Side-chain recognition between a minibinder and a DUF2624 protein

An isoleucine near the end of the target sequence, flanked by lysine and methionine, touches more residues of the starting binder than any other part of the site. The target is a DUF2624 domain-containing protein from Eubacterium, and the binder is a helical minibinder of 94 residues. All structures and binding outcomes here are computed rather than measured.

Target sequence: MENNIDDILKDKAFDCMDDKNKQELKELCIKMQGKSVEEALPFLMSYSGRLKNSKCTKSEKQAIIKILLSQLNDNERKQIMKFLKIMGM

Starting binder: NEEEEELEAEAKALAEAIQKMIAKLAELAAKDPEAGEKIMKELFAEMLEIVDKVDEDMTPEEIIEAQLKIAAKAEKKVKKLEKKVEKKKKKKNN

Computed backbone of the complex, before any changes:
């Protein structure tokens, strides 16, 4: 899991993030392990709000959010993606 | 187009209002953590129920409709937790 996240973060899509931000994302993924959707959503809202002020494109921000959601099943992931879209995140 | 810009402004304002209510709820939860945790969990579950009824291809109007439903739920939870916090204050004054 942890090594998988490291490899994913090397992807070109995450070039908008410095090493500090990448480490923070990894730590959030670990924090979200074992959490229900209702428990994970507040963390995702907080992190999505921080990405709003970043230099990342909308597509890059969506890719980052999908990594955070990788620990959830497909239905939970779609649920949260729709919520974030409704909230302008 | 002017109509589309108005819908975007409305959606932004509603999203900000909802986020402020969630922030208020978190503030109140600090005064009653047990009730706060339960009510926050209830709110996010209810918000996800609303989201489930919206298609991925949602229009701006569908976004606003969902936001209005979410805002109503959030307002109710804020009032519920405010009442519980006020009850605790009255018991401490005995």

Each variant is made from the template, the best design so far, and compared with it. Residues belong to the binder unless marked as the target's.

(1) In the computational screen, E56K with A66S is predicted to weaken binding. In the template, loop residue E56 rests against target K82 and makes a backbone hydrogen bond to target K85, while A66 in helix 3 touches target I86. The variant cannot be placed reliably, so its contacts are unknown. A positive charge near lysines or a hydroxyl against a nonpolar side chain could each be responsible.

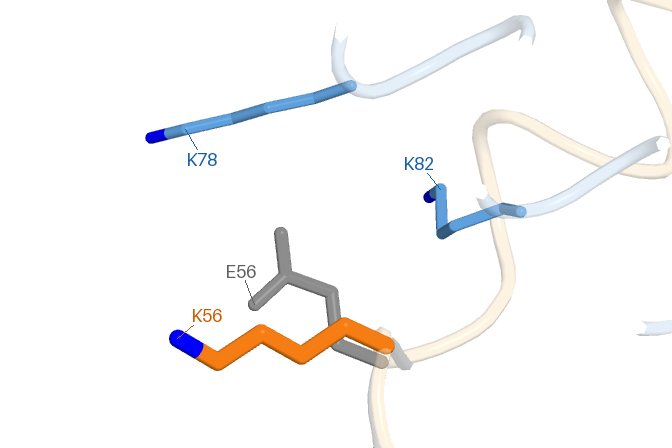
E56K laid onto the template's pose near target K78 and K82, with the old side chain gray, the new one orange and target residues blue. The close-ups each come from a single predicted structure, whose polar contacts are dashed; a bond that most other predictions lack is treated as absent in the text.

(2) After L48M and D52N, both in helix 2, the predicted affinity is about the same. Methionine keeps leucine's contacts with target V37, L41 and Q79 and trades target E38 for F83. N52 still touches target Q79 but makes no hydrogen bond, and K41 loses its salt bridge to target E39. The template stays.

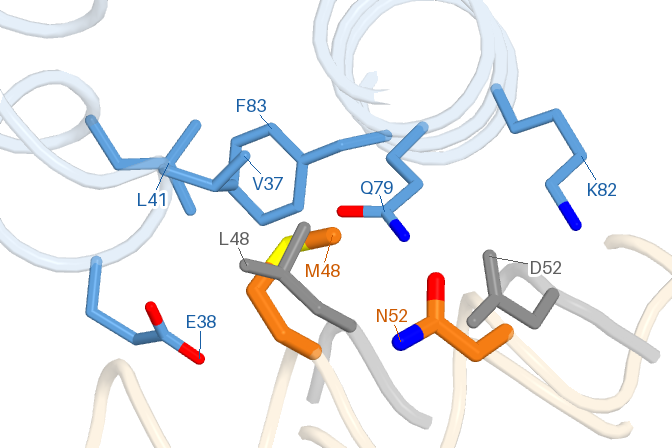
L48M and D52N with target V37, E38, L41, Q79, K82 and F83.

(3) Next to the template, the L48A variant is predicted to bind better. Leucine reaches target V37, E38, L41 and Q79, whereas alanine keeps only V37. The K41 salt bridge and the contact of V51 with target I86 also disappear. These losses do not explain the gain, though a small side chain may relieve crowding that leucine and methionine both cause. L48A enters the template.

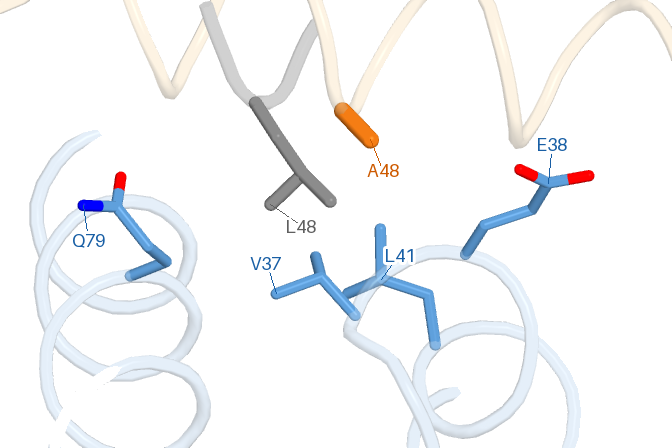
L48A with target V37, E38, L41 and Q79.

(4) For the variant with K41L and D52N, the modelled strength of binding persists. Neither lysine nor leucine at position 41, in helix 2, engages the target consistently. D52 only grazes target Q79 and K82 in this template, and N52 settles against Q79 without evident benefit. Neither change is kept.

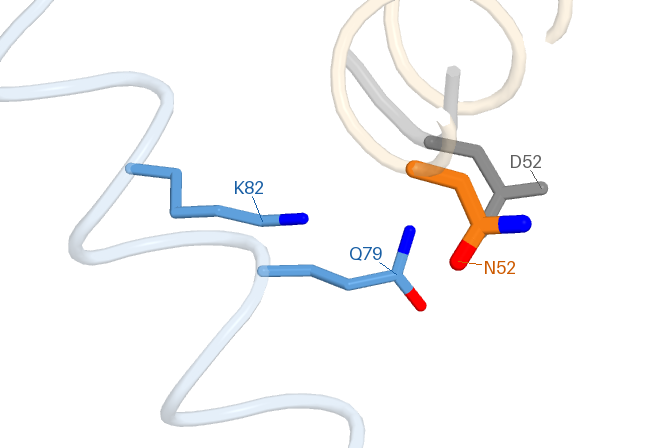
D52N with target Q79 and K82.

(5) For I18L with M47Q, the computed verdict is strongly unfavorable. I18 in helix 1 lies against target M87, and M47 in helix 2 against target F83, but the variant yields no dependable complex. A polar amide may be costly beside the aromatic ring, or leucine's different branching may fit poorly. The pair leaves these possibilities unresolved.

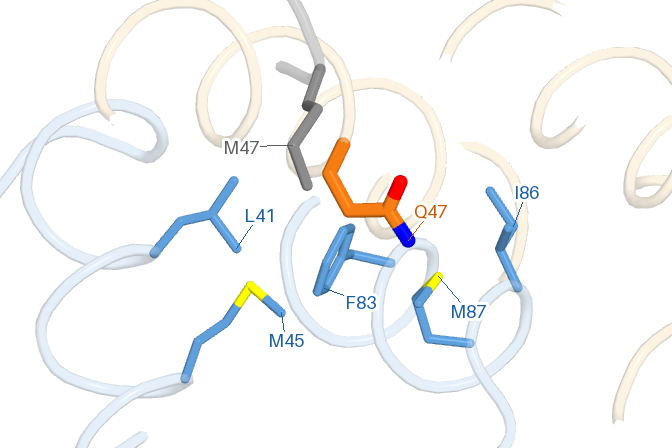
M47Q laid onto the template's pose, with target L41, M45, F83, I86 and M87.

(6) In the screen, M47L with V54T is predicted to strengthen binding. L47 remains nonpolar, although it only brushes target L41 and F83. In the loop, T54 retains the backbone hydrogen bond to target K82 and adds contact with target I86. Elsewhere, A48 gains target E38 and E56 loses its backbone bond to target K85. The new packing may help, but neither change can be credited alone. Both are carried forward.

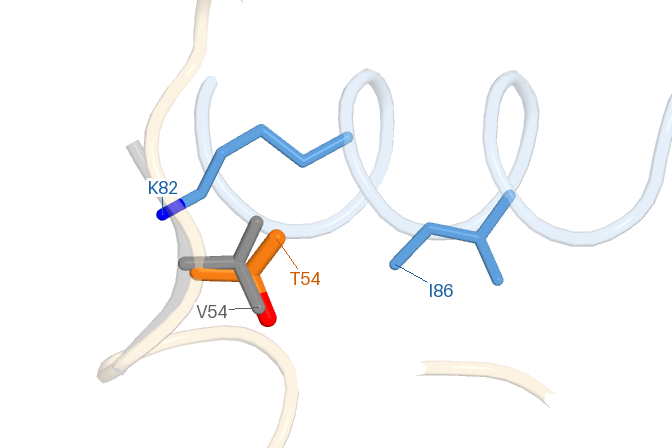
V54T with target K82 and I86.

(7) After A15S and V51I, the predicted affinity is higher. S15 in helix 1 keeps alanine's contact with target M87 and adds a hydrogen bond to its backbone. I51 in helix 2, like valine, meets target Q79, K82 and F83 and makes a backbone bond to K82. The new hydrogen bond or fuller packing by isoleucine may account for the gain, even as F44 loses target M45. Both changes join the template.

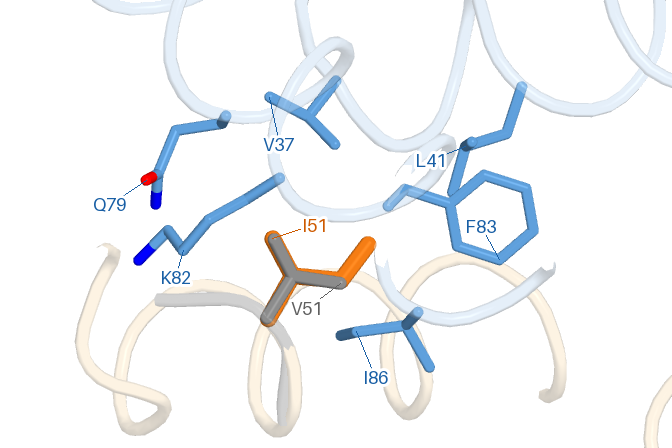
V51I with target V37, L41, Q79, K82, F83 and I86.

(8) For the variant with D55I and E56K, the modelled strength of binding shrinks sharply. The two acidic loop residues lie at the fringe of the target's K82 and K85 pair. I55 skims target K85 and K56 makes a backbone bond to it, but A48 loses target V37 and E38, and I51 loses its bond to target K82. New contacts with target P42 and M45 do not compensate. Repulsion from the lysines is plausible and fits variant 1, though neither variant isolates E56K.

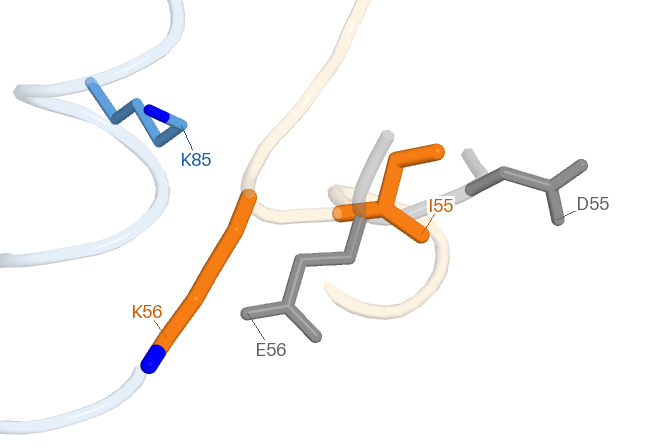
D55I and E56K near target K85, with the old binder laid onto the new pose.

(9) Next to the template, the D55P variant is expected to bind about equally well. Proline, like aspartate, makes only glancing contact with target K82. The negative charge at this loop position therefore seems dispensable, and the template stays.

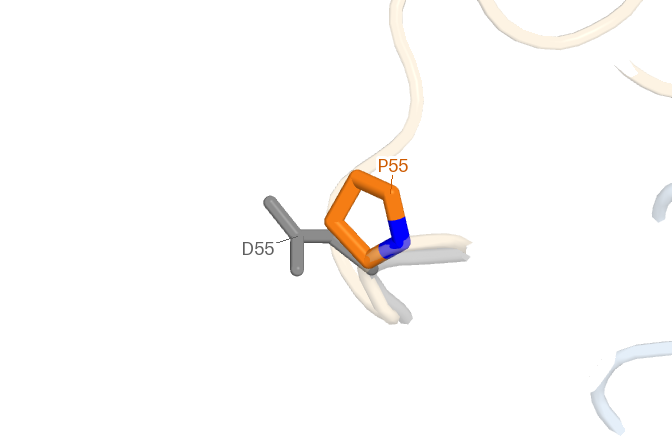
D55P, with no target residue close enough to be drawn.

(10) For E56D, the computed verdict is neutral. Glutamate only grazes target K82 and K85, while the shorter aspartate forms a salt bridge with K82. An exposed ion pair may earn little more than it costs in lost hydration. The change is not kept.

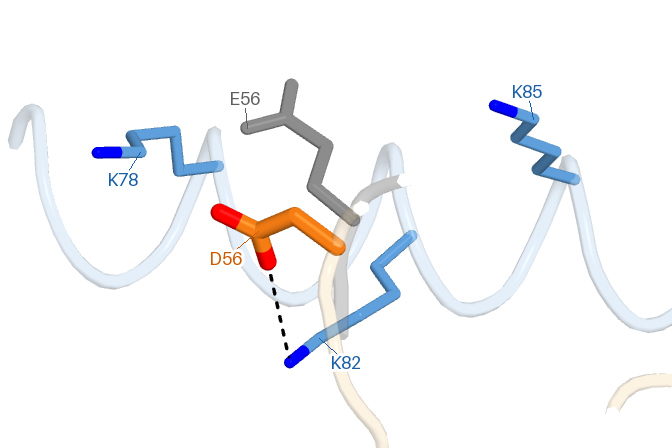
E56D with target K78, K82 and K85.

(11) In the screen, D52N with I63L is predicted to leave binding essentially unchanged. N52 gives up the hydrogen bond that D52 makes to target Q79, and M58 gains contact with target K82. In helix 3, leucine covers target I86 as isoleucine does, suggesting that either nonpolar shape serves. The template stands.

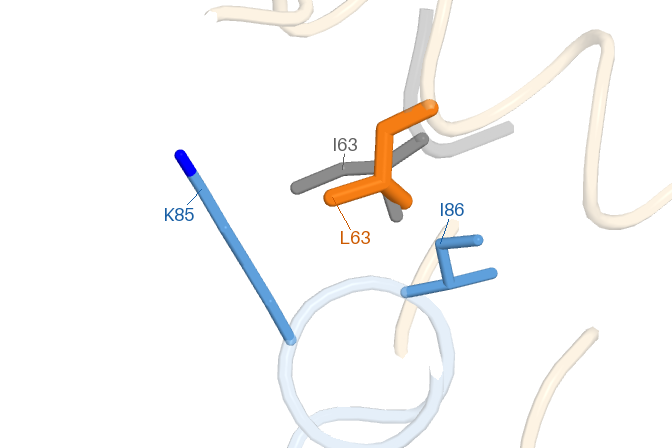
I63L with target K85 and I86.

(12) After F44Q and I70V, the predicted affinity is much lower. F44 in helix 2 spans target E38, L41 and P42, whereas glutamine keeps only P42. Position 70 in helix 3 is marginal to the interface before and after. Despite some new contacts, the S15 hydrogen bond is lost, as is the packing of A48 on target V37 and I63 on target I86. Removal of the broad aromatic surface is the likelier cause, though it is not tested alone.

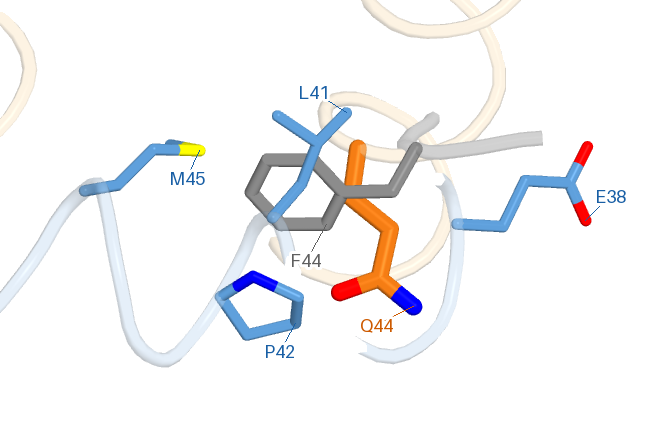
F44Q with target E38, L41, P42 and M45.

(13) Next to the template, the variant with A45T and E56D is predicted to bind about equally well. Position 45 in helix 2 hardly reaches target E38 with either side chain. D56 again pairs with target K82 to no apparent advantage, and neither change is retained.

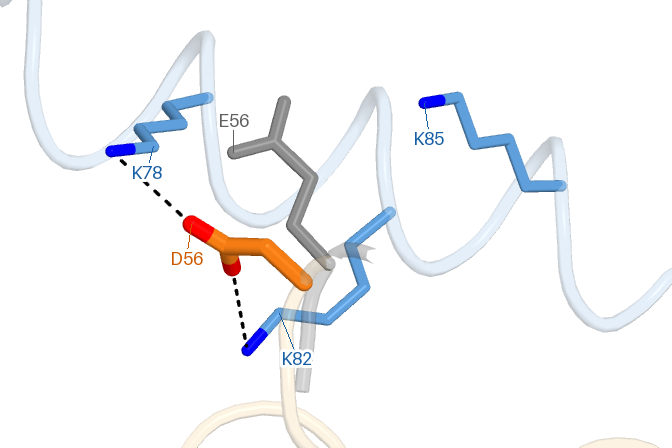
E56D beside target K78, K82 and K85.

(14) For the E27K variant, the modelled strength of binding holds. This helix 1 position has no lasting contact with the target in either form, which probably explains why it tolerates charge reversal. The template is unchanged.

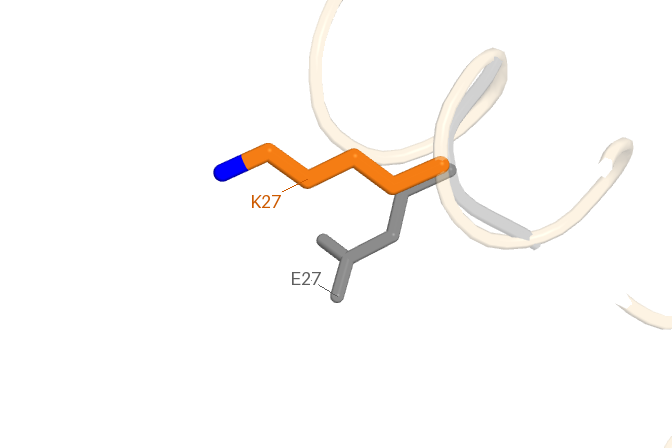
E27K, with no target residue near enough to be drawn.

(15) For D52N alone, the computed verdict is neutral. The hydrogen bond to target Q79 gives way to faint contact with target Q79 and K82. In agreement with variants 2, 4 and 11, neither that bond nor the charge appears to matter much. D52 stays.

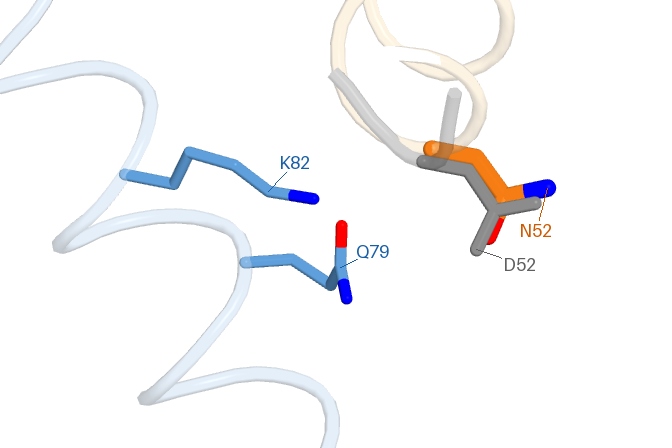
D52N beside target Q79 and K82.

(16) In the screen, I22Q is predicted to weaken binding greatly. I22 in helix 1 only brushes target M45, but Q22 meets target M87 and M89 and the binder shifts. S15 leaves target M87 and F44 loses target E38, while M40 and L43 move onto target F83. Isoleucine may support the nonpolar packing that positions the helices, a role its slight direct contact would conceal.

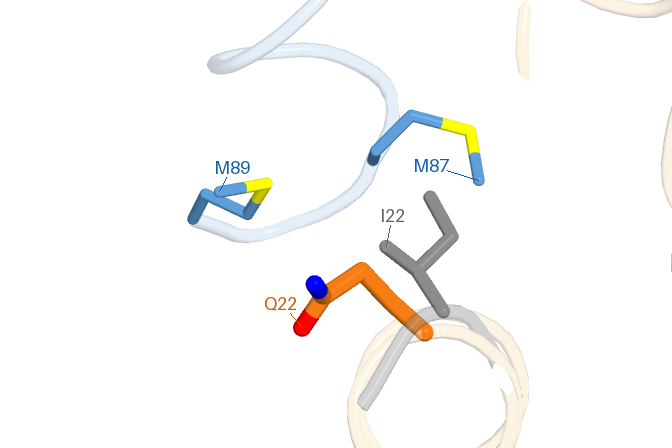
I22Q with target M87 and M89, the old binder laid onto the new pose.

The best design is variant 7, which carries A15S, M47L, L48A, V51I and V54T. Its complex is modelled with confidence, and it is predicted to bind far better than the starting binder.

Final binder: NEEEEELEAEAKALSEAIQKMIAKLAELAAKDPEAGEKIMKELFAELAEIIDKTDEDMTPEEIIEAQLKIAAKAEKKVKKLEKKVEKKKKKKNN

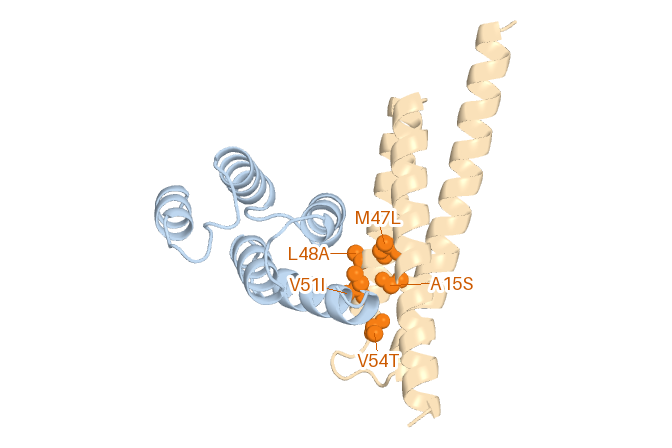
The whole final complex, with the target pale blue, the binder pale orange and side chains that differ from the start as orange spheres.

The predictions favor a largely nonpolar face edged with hydrogen bonds. Against target V37, E38, L41 and P42, they favor aromatic F44 and a small residue at 48, where alanine is the only gain traced to a single change. Branched I51 sits against target Q79, K82 and F83, while T54, M58, I63 and A66 surround target I86 and Q67 bonds to its backbone. S15 and I18 offer target M87 a small hydrogen-bonding group and a nonpolar one.

Adding a salt bridge at 56 or removing the hydrogen bond at 52 makes little predicted difference. The clearest thing to avoid is glutamine in place of nonpolar I22. On the less certain evidence of paired changes, the predictions also disfavor glutamine at 44 or 47, and a positive charge at 56 beside the target's lysines.